Scientist: The target is an acylphosphatase, with this sequence: MKHLNITVKGRVQGVSYRAATKAVADQLGVKGFIRNEPGGDVFIEAEGDKLSLEMFLEWCHEGPEHANVNLVESHEGELKNYRNFEIVKKSL

The starting binder is an antibody Fv: VH: QVQLVQSGAEVKKPGASVKVSCKASGYTSTVYTDNWMRQAPGQGLEWMGWIFALIQSTTYADKFQGRVTFTLDTSISTAYMELSRLRSDDTAVYYCARLEPSEDTYKFYWGQGTLVTVSS VL: DVVMTQSPLSLPVTLGQPASISCRSSQSLVEGSEFSYLHWYLQKPGQSPQLLIYLVSNRYSGVPDRFSGSGSGTDFTLKISRVEAEDVGVYYCMQLERLRPTFGQGTKLEIK

This is the structural model for those sequences.
Amino acid sequence: MKHLNITVKGRVQGVSYRAATKAVADQLGVKGFIRNEPGGDVFIEAEGDKLSLEMFLEWCHEGPEHANVNLVESHEGELKNYRNFEIVKKSL
Amino acid sequence: QVQLVQSGAEVKKPGASVKVSCKASGYTSTVYTDNWMRQAPGQGLEWMGWIFALIQSTTYADKFQGRVTFTLDTSISTAYMELSRLRSDDTAVYYCARLEPSEDTYKFYWGQGTLVTVSS
Amino acid sequence: DVVMTQSPLSLPVTLGQPASISCRSSQSLVEGSEFSYLHWYLQKPGQSPQLLIYLVSNRYSGVPDRFSGSGSGTDFTLKISRVEAEDVGVYYCMQLERLRPTFGQGTKLEIK
Repeated sequence: MKHLNITVKGRVQGVSYRAATKAVADQLGVKGFIRNEPGGDVFIEAEGDKLSLEMFLEWCHEGPEHANVNLVESHEGELKNYRNFEIVKKSL
Repeated sequence: QVQLVQSGAEVKKPGASVKVSCKASGYTSTVYTDNWMRQAPGQGLEWMGWIFALIQSTTYADKFQGRVTFTLDTSISTAYMELSRLRSDDTAVYYCARLEPSEDTYKFYWGQGTLVTVSS
Repeated sequence: DVVMTQSPLSLPVTLGQPASISCRSSQSLVEGSEFSYLHWYLQKPGQSPQLLIYLVSNRYSGVPDRFSGSGSGTDFTLKISRVEAEDVGVYYCMQLERLRPTFGQGTKLEIK
């Protein structure tokens, strides 16, 4: 089990990126969360085995049809043992 | 467990294209990569790239970029590798090999291989 | 790309004698742990490659205990304690970092 902190840059907000990413994460067994960041980036914490996380990163580079992903950055972090993959939204 | 059956041997002239098929049977999911390897006579194994079935994203090894295309028809559980502008040094056995994350050994499931001979 | 270099490339062995195959990677295969995605395959004549050892040292199901793997970082070794006739073929080390497998050149084991 590994933990990745991931930043996705490009036209990645307002294009169903978070919903599509949750669907992919659930199929891969990847746990964590995804949220939109101020400034237009998407931030993800992802936990899983090495192979599943590598497949998840391939998805992050691709994104859904209307997204335009320019850059995906990742680095390892400490395990937080998430039990599911959630979309984080602020009501504002 | 997955079994992979490839299309039969092919003989091609330089400049032609070849399309090799790889049909999966047994239990399958969309969480896998289908990898393509080749092996020239008397030589080692060479990775050509893969297709990730869940998202149908492709990655090609630099040597083959621009000459190879991988496709997947999920309705018939069949992957395809097409190599264009063939030359004599493309003569090799071509393998499909599947990698699934549900396997804790991280092993490939290999097809039987397809001999492609390119001769002038 | 990670380059895998095997030695020797040709390995004639007398039946019942030990054999040893070396594999060296151009980059360390340790990512903050001792766990490396380094596998050994045997390709018998006319067959597809078959898994012998996964994750450096784990024997795959059905692989005889005369096969063992070891190593870390950049240096890995496959050993056969007593070579048998069925062991003839080409041995490959393979690494699987970032979903990009690369193979050693192969070691052809033959009975002399």

Where do they meet?

Colleague: On a largely helical surface, where hydrophobic L28, L51, M55 and W59 lie among Q27, K50 and the acidic E54, E58 and E62. Target residues have no prefix, H: and L: mark the antibody's heavy and light chains, and numbering is sequential along each chain. Every structure and outcome here is computed, not measured.

Scientist: What does H:D104Y do?

Colleague: It ranks lower than the start. This CDR-H3 aspartate has no stable contact, and the tyrosine variant cannot be placed reliably, so contacts don't explain the drop.

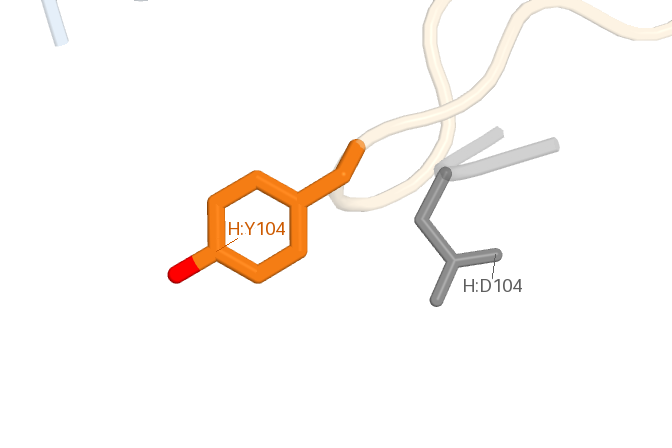
H:D104Y has no target residue near enough to draw; close-ups show old side chains in gray, new ones in orange and target residues in blue. Here and below, any dashes link polar atoms that lie close in one sampled model; the text follows the consensus of the predictions, so the two can differ.

Scientist: And H:P101F?

Colleague: That ranks far worse. The proline rests against L51 and M55, whereas phenylalanine leaves the binding mode uncertain. A bulky ring may crowd this patch or reshape CDR-H3.

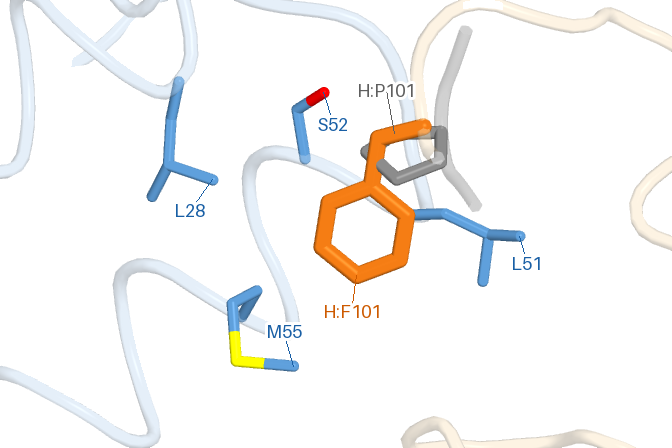
H:P101F is shown with target L28, L51, S52 and M55.

Scientist: What about H:L99F?

Colleague: It is predicted to destabilize the complex greatly. This CDR-H3 leucine sits against L51, and the variant has no dependable placement. Both side chains are hydrophobic, so size and shape probably matter.

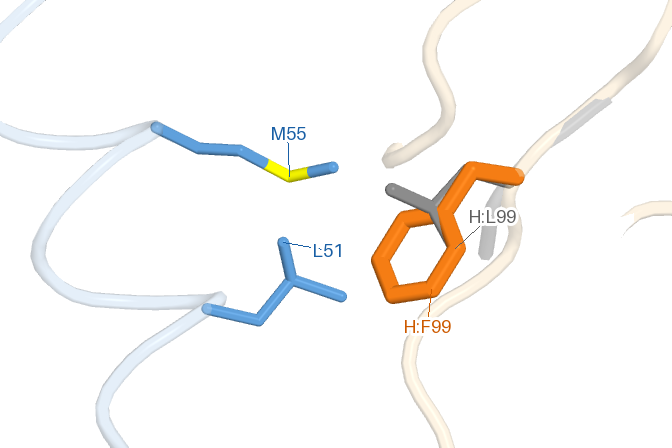
H:L99F is overlaid on the earlier pose, beside target L51 and M55.

Scientist: How does L:R98K fare?

Colleague: It ranks about the same and isn't kept. The CDR-L3 arginine makes a backbone hydrogen bond to E54, while lysine only grazes E54 and E58. Retaining the positive charge may be enough.

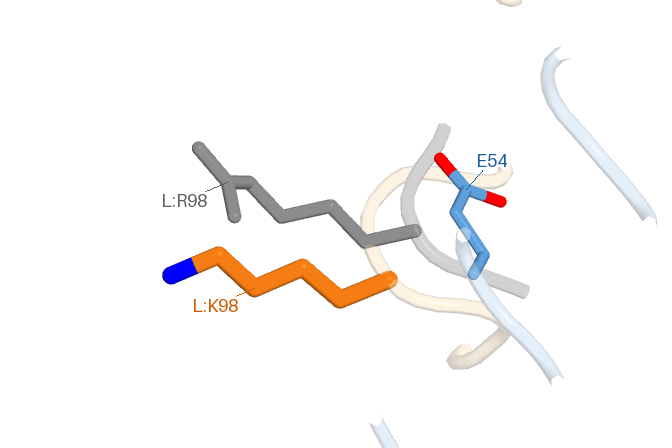
L:R98K appears beside target E54.

Scientist: And L:Y37L?

Colleague: The ranking is essentially unchanged, so tyrosine stays. Either residue leans on K50 from CDR-L1, suggesting that this contact doesn't need an aromatic ring.

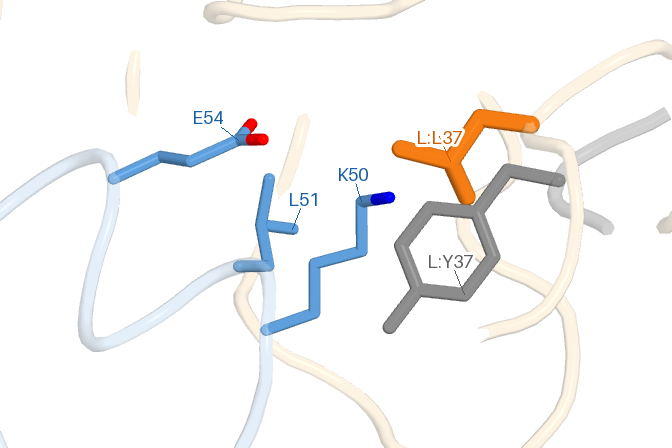
L:Y37L is shown with target K50, L51 and E54.

Scientist: What happens with H:F52M+L:R98A?

Colleague: Predicted affinity is lower. H:F52 in CDR-H2 covers M55 and L:R98 bonds to E54, but the variant's contacts are uncertain. Losing the ring, the charge or both could be responsible.

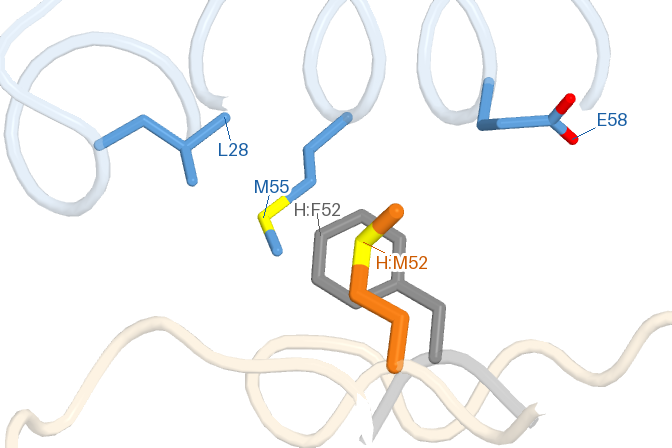
H:F52M appears with target L28, M55 and E58.

Scientist: What about H:S57K?

Colleague: It ranks higher and becomes the working design. Serine only brushes E62, whereas lysine forms a salt bridge with E58 and a hydrogen bond to its backbone. The antibody shifts, and H:Y106 loses contact with L51. A long, positive side chain plausibly lets CDR-H2 reach this acidic stretch.

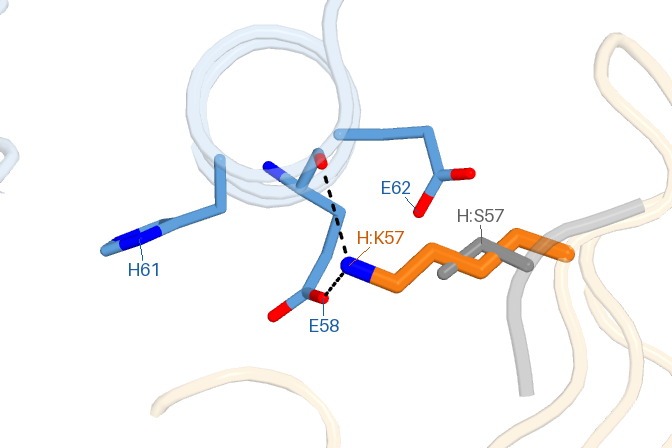
H:S57K is shown with target E58, H61 and E62.

Scientist: And adding H:T105N?

Colleague: It ranks level with the working design and is left out. Threonine has no consistent contact; asparagine meets L51 as the pose shifts. A polar amide presumably gains little against leucine.

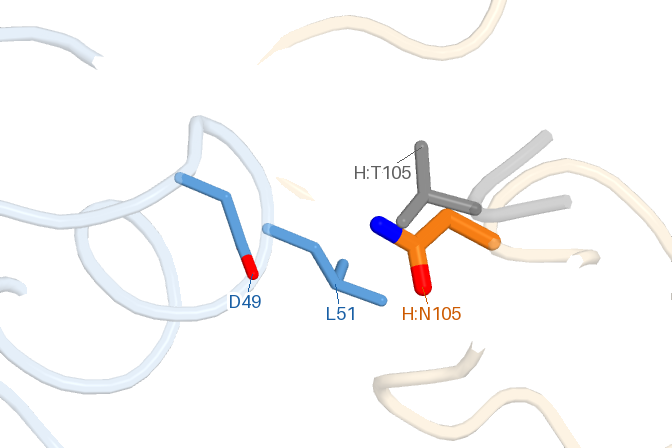
H:T105N appears beside target D49 and L51.

Scientist: How does H:K57R+L:R98N do?

Colleague: It is predicted to bind far worse. The original residues bond to E58 and E54 respectively, and no reliable arrangement emerges without them. Removing a positive charge near these glutamates may hurt, or arginine may fit poorly at H:57; the pair doesn't separate these possibilities.

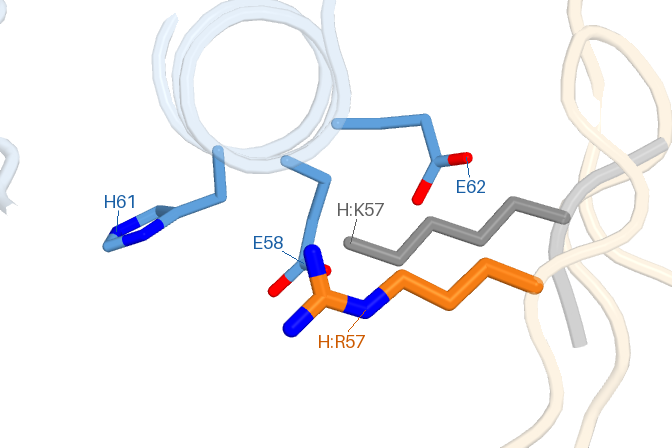
H:K57R is shown with target E58, H61 and E62.

Scientist: What does H:L54N do?

Colleague: It ranks far lower. Leucine nestles against Q27 and L28, while the variant's placement is unresolved. Asparagine is similar in size but polar, which suggests this part of CDR-H2 needs hydrophobic contact.

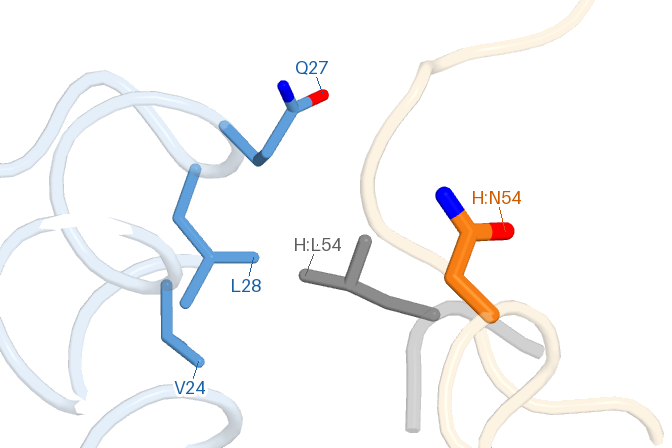
H:L54N is overlaid on the earlier pose, beside target V24, Q27 and L28.

Scientist: And H:P101G+H:T105D?

Colleague: Predicted affinity is much lower. Proline's packing on L51 and M55 is at stake, while threonine has no regular partner, and the new contacts can't be assigned. Glycine may loosen the loop, and aspartate may repel nearby D49, but neither can be blamed alone.

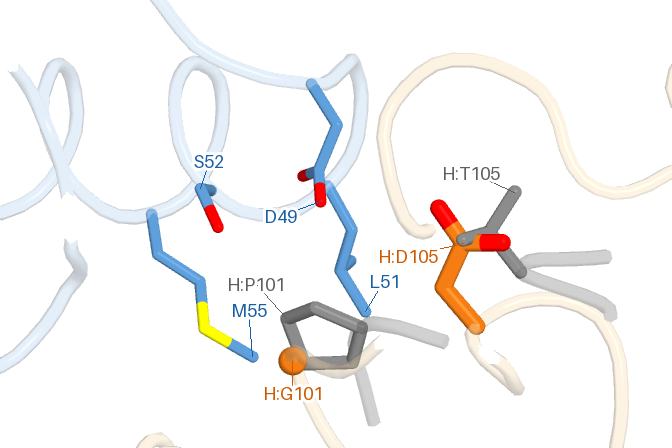
H:P101G+H:T105D appears with target D49, L51, S52 and M55.

Scientist: What about H:T33L+H:E103D?

Colleague: That ranks better, and both substitutions join H:S57K in the working design. Their own contacts explain little: H:33 in CDR-H1 only skims M55 before and after, and H:103 has no lasting contact either way. The pose shifts, however, bringing H:I55 against V24 and E58. The benefit may be indirect, and can't be assigned to either substitution.

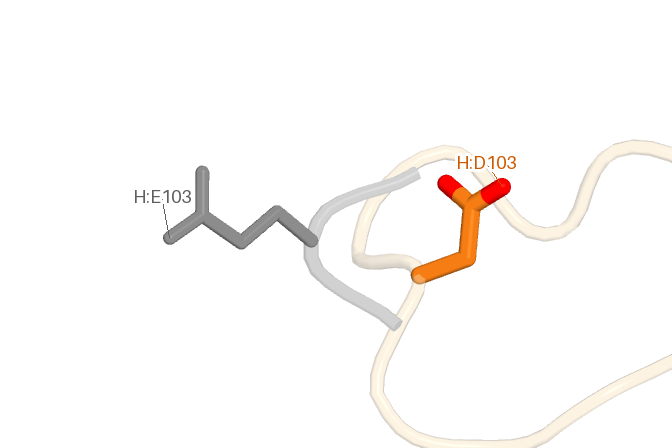
H:E103D is shown with no target residue near enough to draw.

Scientist: How does H:W50N fare?

Colleague: It ranks much worse. Tryptophan lies against E58, and asparagine keeps no hold on the target. H:I55 also loses V24 and H:K57 loses E62, although L:E97 gains a salt bridge with K50. The broad ring may brace the surrounding CDR-H2 contacts.

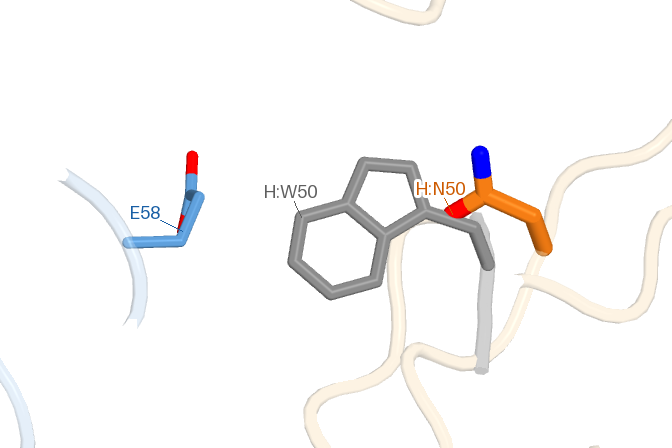
H:W50N appears beside target E58.

Scientist: And H:W50S?

Colleague: It is predicted to destabilize the complex severely. The ring against E58 is gone, and no convincing pose remains. Both smaller, polar replacements point to a need for tryptophan's large surface.

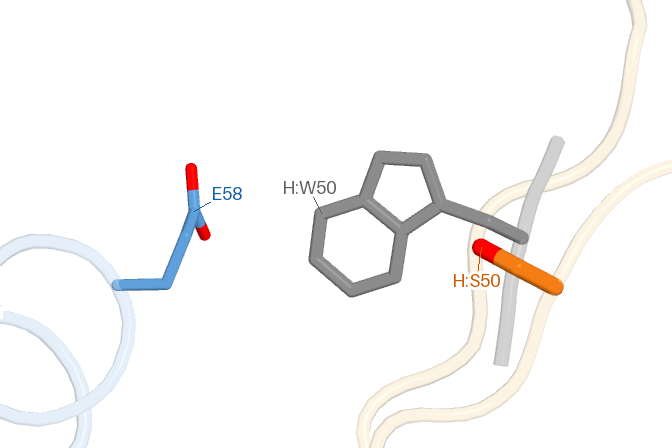
H:W50S is shown beside target E58.

Scientist: What happens with L:L99T?

Colleague: The variant ranks far lower. This CDR-L3 leucine contacts E54 and M55 and makes a backbone hydrogen bond to E54. With threonine the pose is uncertain; its shorter, more polar side chain probably cannot fill the same space.

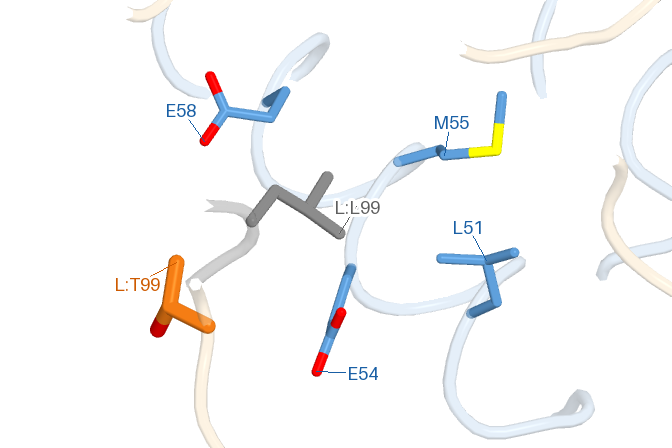
L:L99T appears with target L51, E54, M55 and E58.

Scientist: What about L:Y37K?

Colleague: It is predicted to bind better and is carried forward. Tyrosine rests on K50, whereas lysine lies along E54 and forms a salt bridge with it. H:Y106 also gains packing and a hydrogen bond with E54. Meanwhile H:I55 trades V24 and E58 for E62, and H:K57 loses its salt bridge with E58. Since leucine here makes little difference in the starting design, the positive charge is a likelier cause than removal of the ring.

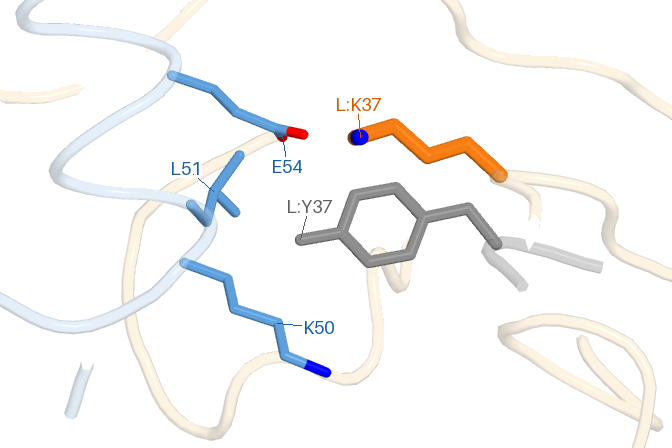
L:Y37K is shown with target K50, L51 and E54.

Scientist: And H:E100Y?

Colleague: The ranking hardly moves, so glutamate stays. It grazes L51, and tyrosine grazes both L51 and M55. Elsewhere, H:I55 regains E58 and H:K57 its salt bridge, but H:L33 loses packing on M55, H:I55 on E62 and L:L99 on L51. These changes may cancel out.

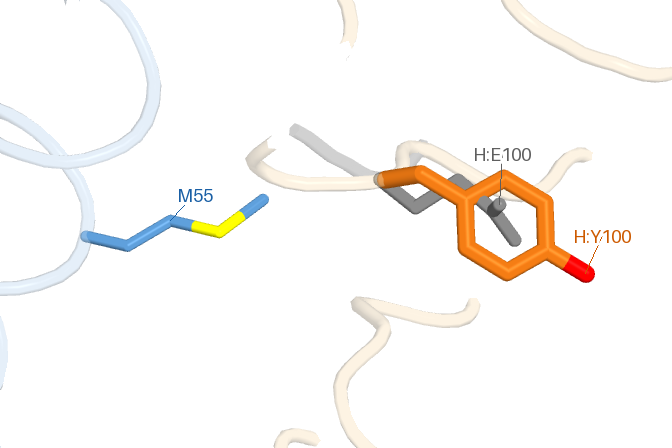
H:E100Y appears beside target M55.

Scientist: What does H:K57E do?

Colleague: Predicted affinity is far lower. Both side chains lie against E62, but glutamate puts one negative charge beside another. That repulsion probably outweighs a new contact between L:F35 and K50.

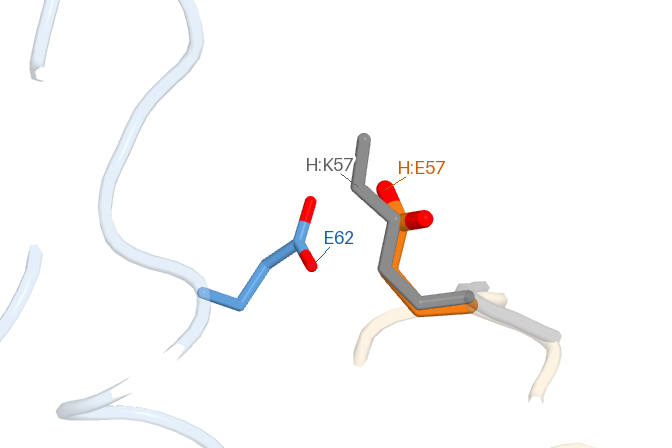
H:K57E is shown beside target E62.

Scientist: Which design ranks best overall?

Colleague: The one carrying H:T33L+H:S57K+H:E103D+L:Y37K, which ranks far higher than the start and has a confidently predicted interface: VH: QVQLVQSGAEVKKPGASVKVSCKASGYTSTVYLDNWMRQAPGQGLEWMGWIFALIQKTTYADKFQGRVTFTLDTSISTAYMELSRLRSDDTAVYYCARLEPSDDTYKFYWGQGTLVTVSS VL: DVVMTQSPLSLPVTLGQPASISCRSSQSLVEGSEFSKLHWYLQKPGQSPQLLIYLVSNRYSGVPDRFSGSGSGTDFTLKISRVEAEDVGVYYCMQLERLRPTFGQGTKLEIK

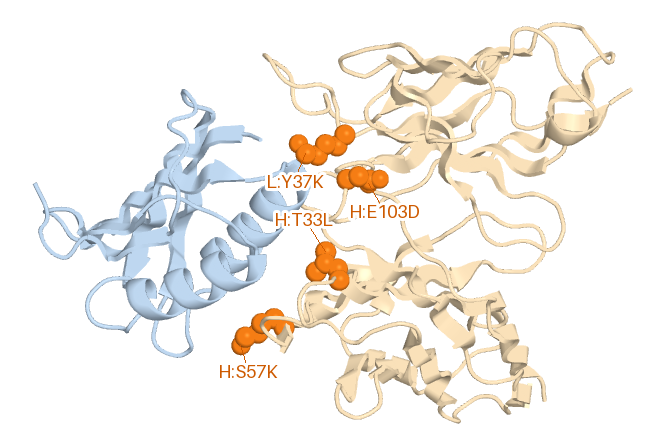
The whole final complex shows the target in pale blue, the binder in pale orange and the side chains that differ from the start as orange spheres.

Scientist: So what does this target want from a binder?

Colleague: The predictions favor closely fitted hydrophobic contacts, bordered by positive charges. H:L99, H:P101 and L:L99 cover the L51 and M55 patch, joined by H:F52 and H:L33, whose individual contributions are less certain. H:L54 supplies a nonpolar side chain against Q27 and L28, H:W50 a broad ring against E58, and H:I55 packing against W59 and E62.

Along the acidic stretch, they favor lysine at L:37, paired with E54, and at H:57, beside E62. In the final model, L:R98 and L:R100 also form salt bridges with E58, and H:Y106 hydrogen-bonds to E54. H:D104 bonds to the backbone of K50 and L51 and looks worth keeping despite nearby D49.

They disfavor phenylalanine's bulk at H:99 or H:101, polar replacements at H:50, H:54 or L:99, and a negative charge at H:57.